# Substitutions in a helical minibinder against a DUF3828 protein

The target was a DUF3828 domain-containing protein from Hyphomicrobiales: MNWIGPVIGGALFVAGLLTSAGPGLAAGSDDGFATFWTQFKAAVGKSDQKAVSDMIKYPVLYQDLRRAAEFPVIWKGAFRPAHRACLAKQKPVKDTSPKGVVTYSAFCDSIIYSFAKDESGWKLTDFGVDD

The starting design was a 67-residue minibinder: QNQKQKNKIRKKYRQKLKQLMAEAMEKPTQETLQKLQQLRQQSDMLSRSDRQILQRALQRLKRALKQ

Predicted starting complex, target first:
Amino acid sequence: MNWIGPVIGGALFVAGLLTSAGPGLAAGSDDGFATFWTQFKAAVGKSDQKAVSDMIKYPVLYQDLRRAAEFPVIWKGAFRPAHRACLAKQKPVKDTSPKGVVTYSAFCDSIIYSFAKDESGWKLTDFGVDD
Amino acid sequence: QNQKQKNKIRKKYRQKLKQLMAEAMEKPTQETLQKLQQLRQQSDMLSRSDRQILQRALQRLKRALKQ
């Protein structure tokens, strides 16, 4: 025996509840950057050069296209004491492209540190210059 | 805003520069030289520092190909 189907149309906006993004947004709103940023700042603060280098996606453009073997050049130029102190205080700015690609950027002493996520996780991907 | 649009353009073309330089490093060919020369035709889309990086990359690749 079938009931006449309730007329609770818009209230069962499952699309609305889906768009409440409760499960997806709540679960997916954590893109993992906060955890990465804490780890990155800790590595920088301890001057843990190996850990910092492992958080960079190579090759990376810093004054030239740099491979991992050239990390000492990056450390000396982009991670000077003033940069390290500044990064410890930064709150990176999130940017989302129209296609949904998320990046974060921190700015210290004319260097724009840009972060992006790939299949291996969050990485520092660019050392832009504010010129 | 014009400044926000310029920052987006600068970032886009910096990534293009990075990709072409990586390609030229792996494959130093006339094709990759032409791609870098085409990017130089759009140099107003690059920051001053990135234009200097591009010029050095072009000089390096031209020398490698003249051998």

The site centred on the target loop from P59 to R67 and the strand from T125 to V129, followed by the acidic D130 and D131. Binder helix 1 laid R14, L17 and M21 against target L61, while helix 3 met the same loop through I53, R56 and R60.

All structures and binding outcomes here were estimated by computation, and none has been measured.

## K8P

The predicted affinity of K8P showed little departure from the running best, then the starting design. Neither lysine nor proline at this helix 1 position kept a steady hold on the target. Binder K11 gained a salt bridge to target D95, and the backbone of binder R48 a hydrogen bond to target D131, without net benefit. Lysine was retained.

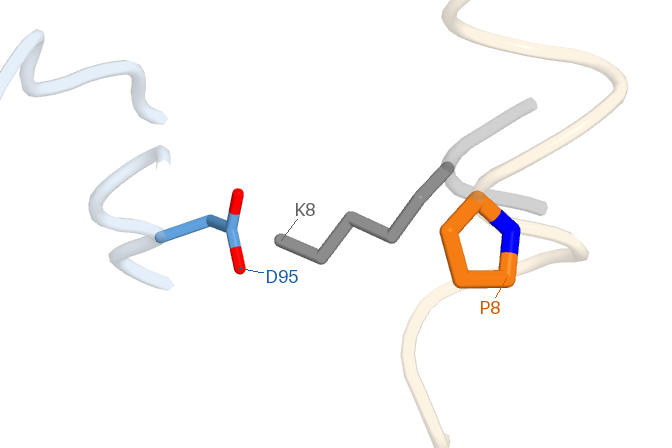
K8P and target D95, with the old side chain in gray, the new one in orange and the target in blue. In every panel, a dashed line is a polar contact in that particular model; only those that persist from model to model count as bonds in the text.

## E31A

For E31A, the computed verdict was a roughly equivalent binder. Position 31 lay in helix 2 and made no lasting target contact with either side chain, which probably explains why its charge was dispensable. The starting design remained the running best.

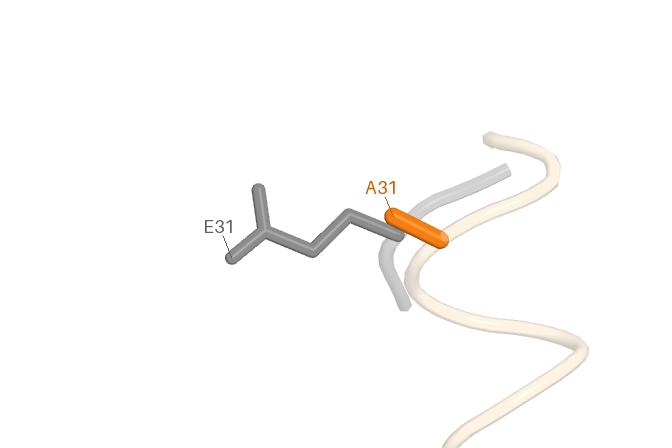
E31A, with no target residue near enough to be drawn.

## R60L

The R60L variant was predicted to be a weaker binder than the running best. In helix 3, R60 had formed a salt bridge with target D64. Leucine could not pair with a carboxylate and found no other steady partner, suggesting that the charge pair was useful. Arginine stayed.

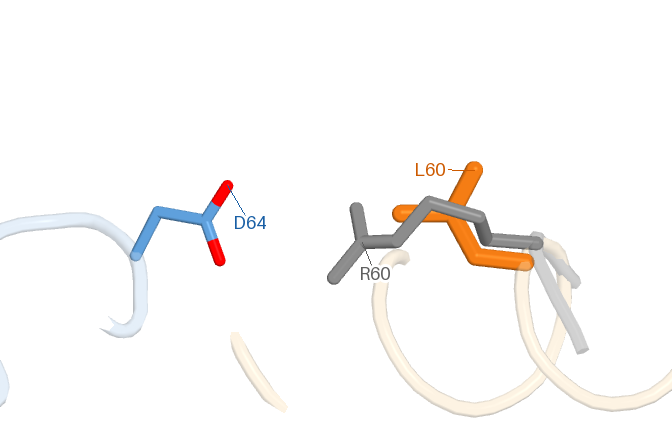
R60L beside target D64.

## I53K

Predicted affinity declined steeply with I53K. In helix 3, I53 had rested against target L61 and Q63. The variant could not be placed reliably on the target, so its contacts are unknown; a plausible cause was the cost of bringing a charge against the nonpolar L61. The substitution was dropped.

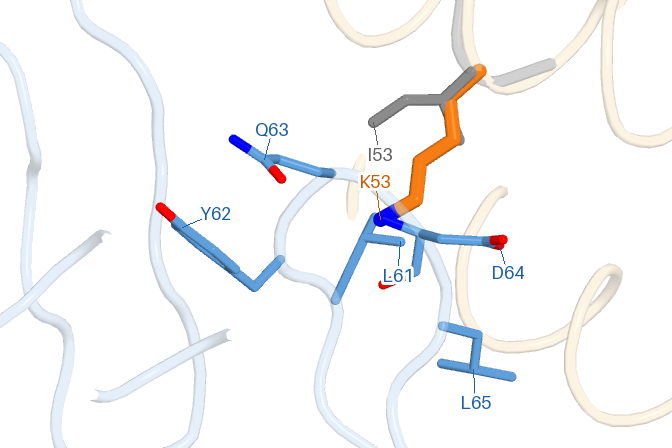
I53K laid onto the earlier design's pose, with target L61, Y62, Q63, D64 and L65.

## I53V

The modelled verdict on I53V was a severely impaired binder. Valine, one carbon smaller, still touched target Q63 but no longer reached L61, and binder M25 lost contact with target R67. New hydrogen bonds to target D130 and D131 did not compensate. Position 53 appeared to need reach as well as hydrophobicity, and isoleucine was kept.

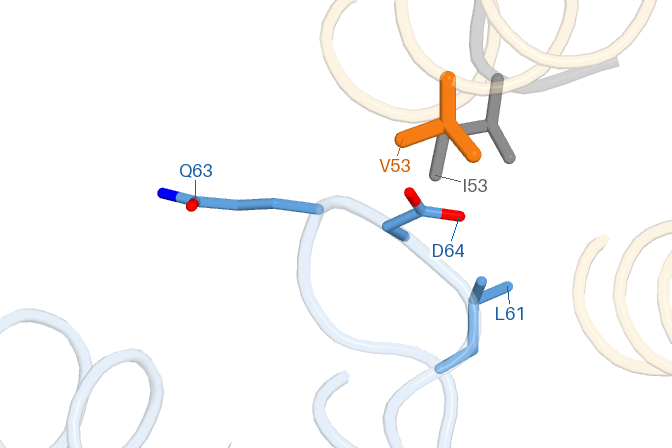
I53V with target L61, Q63 and D64.

## A22I

The A22I variant was predicted to bind more strongly than the running best. Alanine in helix 1 had only grazed target L65, whereas isoleucine settled against both P59 and L65. Covering this nonpolar patch probably outweighed the losses nearby: the hydrogen bond from binder K18 to the target T125 backbone, and the contact of binder M25 with target R67. Binder R48 also gained a backbone hydrogen bond to target D131, as it had in variants that brought no benefit. A22I became the running best.

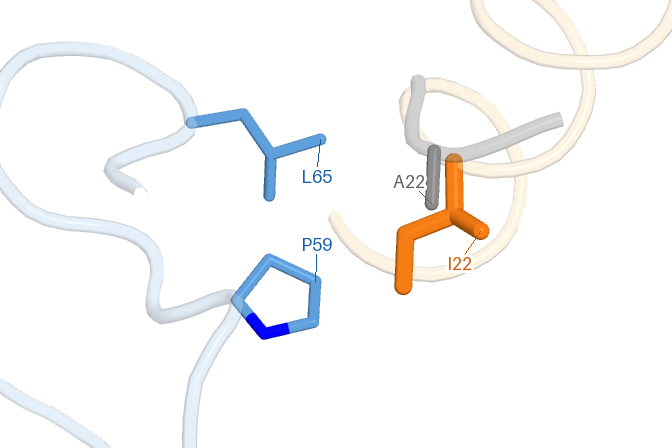
A22I with target P59 and L65.

## R14L

With R14L, computed affinity fell below that of the running best. In helix 1, R14 had hydrogen-bonded to the backbones of target L61 and F127, lain against L61, D126 and G128, and formed a salt bridge with D126. Leucine preserved only the L61 contact. Binder Q15 and K18 took up interactions with target D126, but apparently could not replace a side chain that linked loop and strand. Arginine was retained.

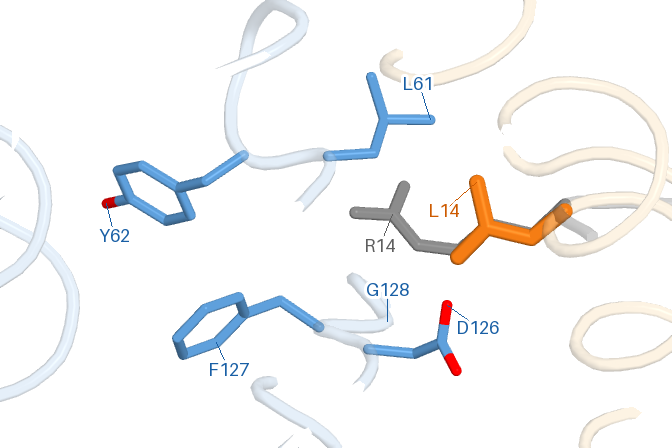
R14L with target L61, Y62, D126, F127 and G128.

## K8L

K8L was judged about equivalent in predicted binding. Lysine had only brushed target D95, and leucine made no persistent contact. As with proline, position 8 seemed too peripheral to matter much, and the running best was unchanged.

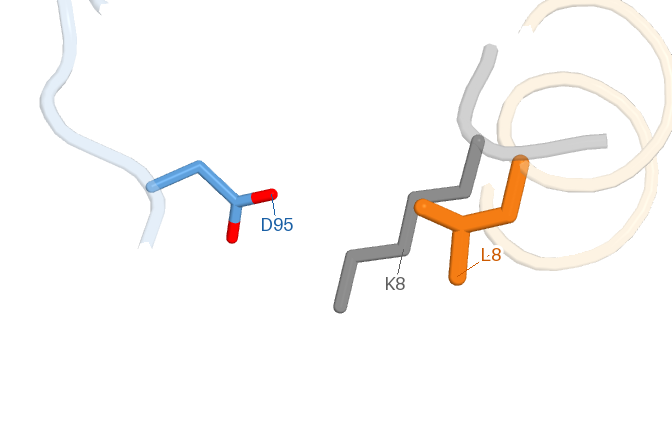
K8L near target D95.

## R14Y

The R14Y variant was modelled as a far weaker binder than the running best. Tyrosine still hydrogen-bonded to the backbones of target L61 and F127, and lay against L61, D126 and F127. The salt bridge from position 14 was gone, although binder K18 formed one with target D126 while releasing target P59. Lost charge alone would not explain a result poorer than leucine's; the rigid ring may also have fitted badly. It was not kept.

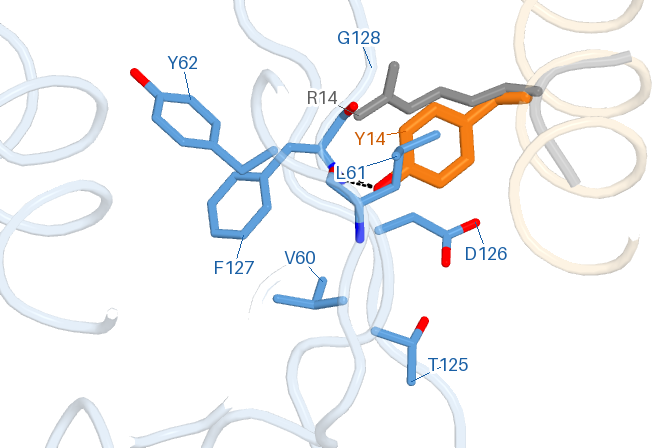
R14Y with target V60 to Y62 and T125 to G128.

## I53Y

Expected affinity dropped sharply with I53Y. Tyrosine kept the contacts with target L61 and Q63 and added a hydrogen bond to the Q63 backbone, while binder S49 engaged target V129 and D131. These contacts did not explain the decline, though the ring may have been too bulky for the position. Isoleucine stayed.

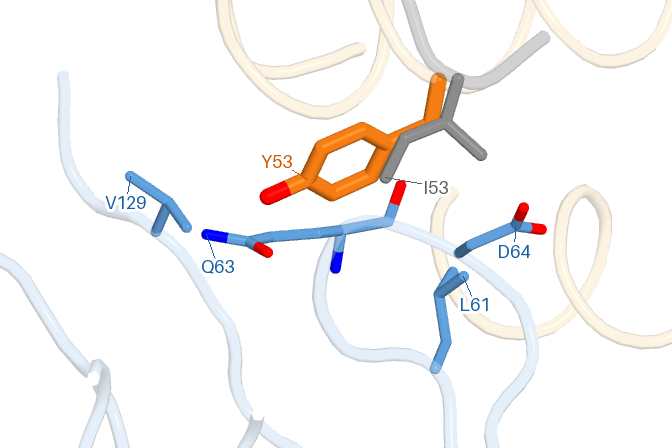
I53Y with target L61, Q63, D64 and V129.

## R14W

For R14W, the predicted verdict was a greatly impaired binder. Tryptophan leaned on target I112 and G128, giving up arginine's backbone hydrogen bonds, its L61 contact and its salt bridge to D126. Gains elsewhere, including a salt bridge from binder R10 to target D130, did not rescue it. Aromatic surface seemed a poor exchange for that polar network, and R14 remained.

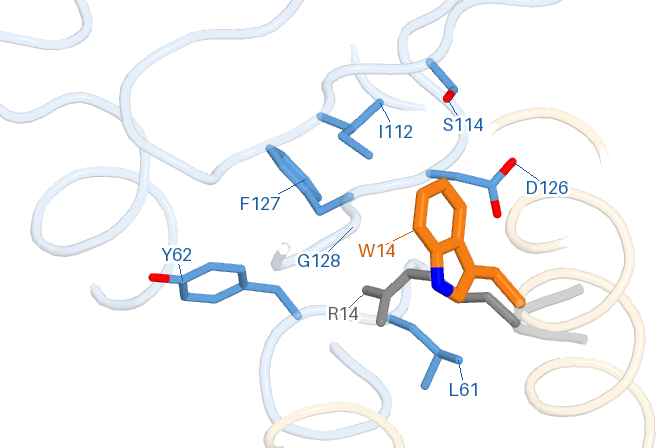
R14W with target residues including L61, I112, D126, F127 and G128.

## N7Y

The N7Y variant was computed to be a stronger binder than the running best. Asparagine, early in helix 1, had made only glancing contact with target I112 and D130. Tyrosine reached the hydrophobic strand residues F107 and I112 of the target and hydrogen-bonded to its S105, a setting that plausibly suited a ring with a polar tip. Binder S49 also gained contact with target V129. N7Y was carried forward alongside A22I.

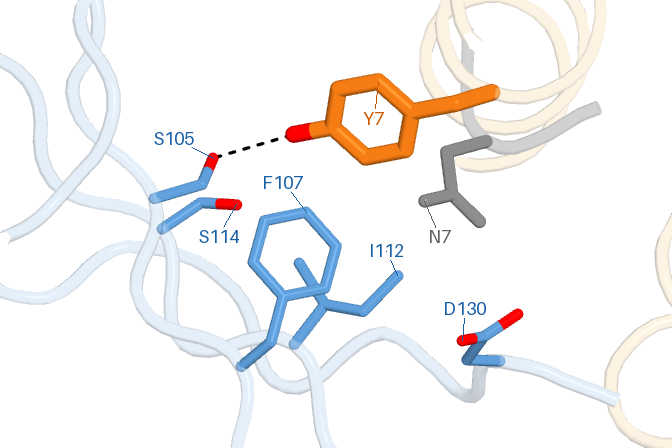
N7Y with target S105, F107, I112, S114 and D130.

## K6R

Predicted affinity hardly moved with K6R. Lysine at this helix 1 position had no steady partner, while arginine formed a salt bridge with target D130. Such pairs can yield little when water competes for both charges, which may have been the case here. Lysine was retained.

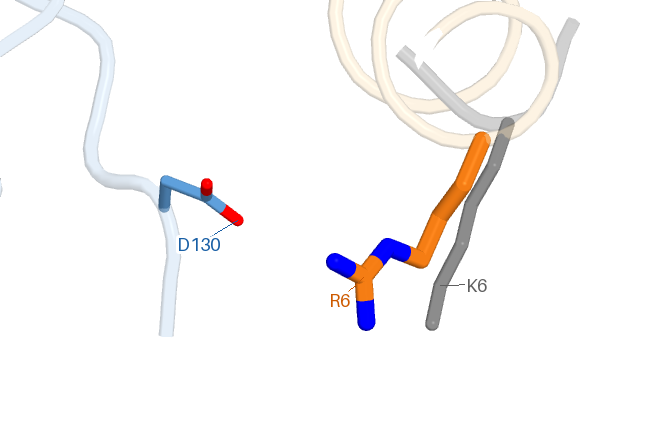
K6R beside target D130.

## I22M

The computed verdict on I22M was an essentially equivalent binder. Methionine covered target P59 and L65 as isoleucine had. Binder M25 gained contact with target P59, while binder L17 lost target L61 and binder K18 lost its hydrogen bond to the P59 backbone. Either nonpolar side chain appeared to serve, and isoleucine stayed.

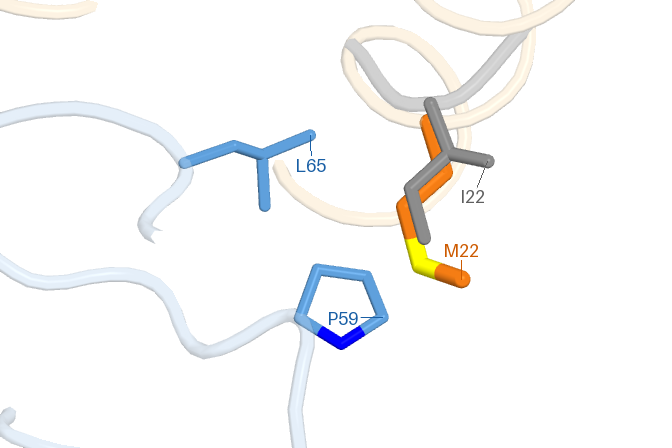
I22M with target P59 and L65.

## I22Y

The I22Y variant was expected to bind more weakly than the running best. Tyrosine touched target P59 but not L65. The same contacts of binder L17 and K18 disappeared as with methionine, so the missing L65 contact was the likelier cause, although the added M25 contact was also absent. The substitution was discarded.

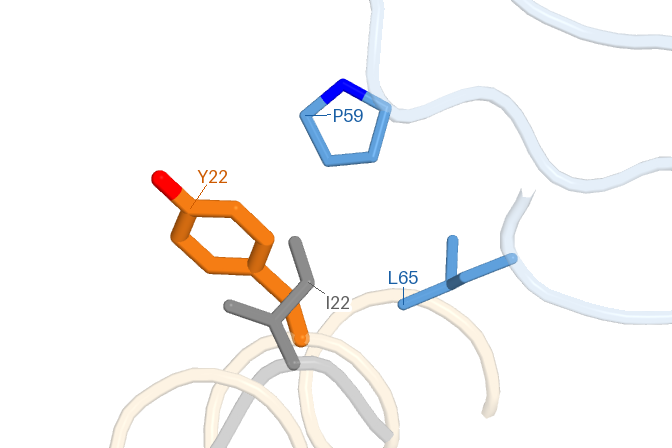
I22Y with target P59 and L65.

## Y7R

Modelled affinity improved over the running best with Y7R. Arginine gave up target S105 and I112 but stayed against F107 and added a salt bridge to D130. Binder K6 now engaged target D131 through packing, a salt bridge and a hydrogen bond to its backbone, while binder S49 lost target V129. A long, positively charged side chain probably suited this border between aromatic and acidic surfaces. The substitution was kept.

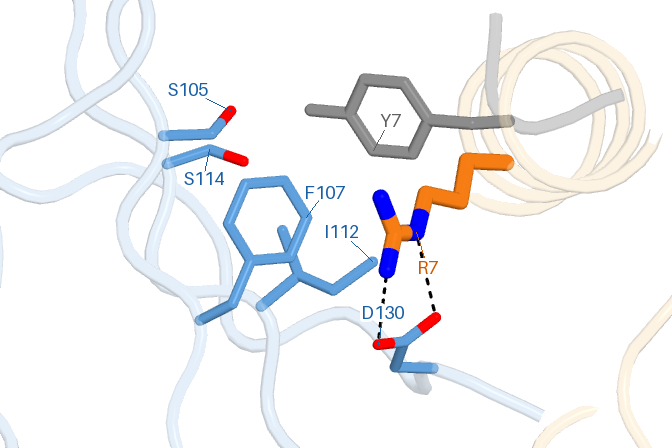
Y7R with target S105, F107, I112, S114 and D130.

## N7R/A22I and the preferences of the site

The best design overall carried N7R/A22I, had a confidently modelled interface, and was predicted to bind far better than the start.

Its sequence was: QNQKQKRKIRKKYRQKLKQLMIEAMEKPTQETLQKLQQLRQQSDMLSRSDRQILQRALQRLKRALKQ

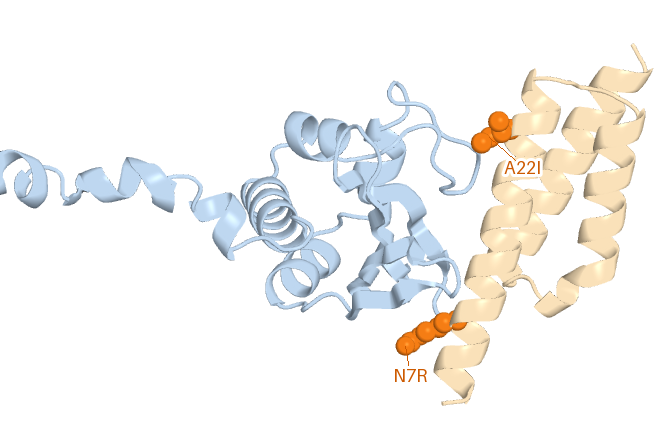
The whole final complex, with the target in pale blue, the binder in pale orange and the side chains changed by N7R/A22I as orange spheres.

The predictions favor a binder that covers the nonpolar part of the target loop with well-sized hydrophobic side chains. Binder L17, M21 and I53 surrounded target L61, and position 53 was especially demanding: isoleucine was strongly preferred to smaller, aromatic or charged replacements. At binder position 22, isoleucine or methionine spanned target P59 and L65, whereas alanine and tyrosine served less well.

Around that patch, the predictions favor positive charges facing the target's aspartates. Binder position 14 called for arginine, which paired with target D126 and hydrogen-bonded to the backbone of both loop and strand. Arginine was also preferred at binder position 60, opposite target D64, and at position 7, between target F107 and D130.

The changes to avoid are leucine or an aromatic ring at binder position 14, leucine at 60, and departures from isoleucine at 53. The substitutions tried at positions 6, 8 and 31 made little difference, and an added salt bridge or hydrogen bond did not by itself ensure stronger predicted binding.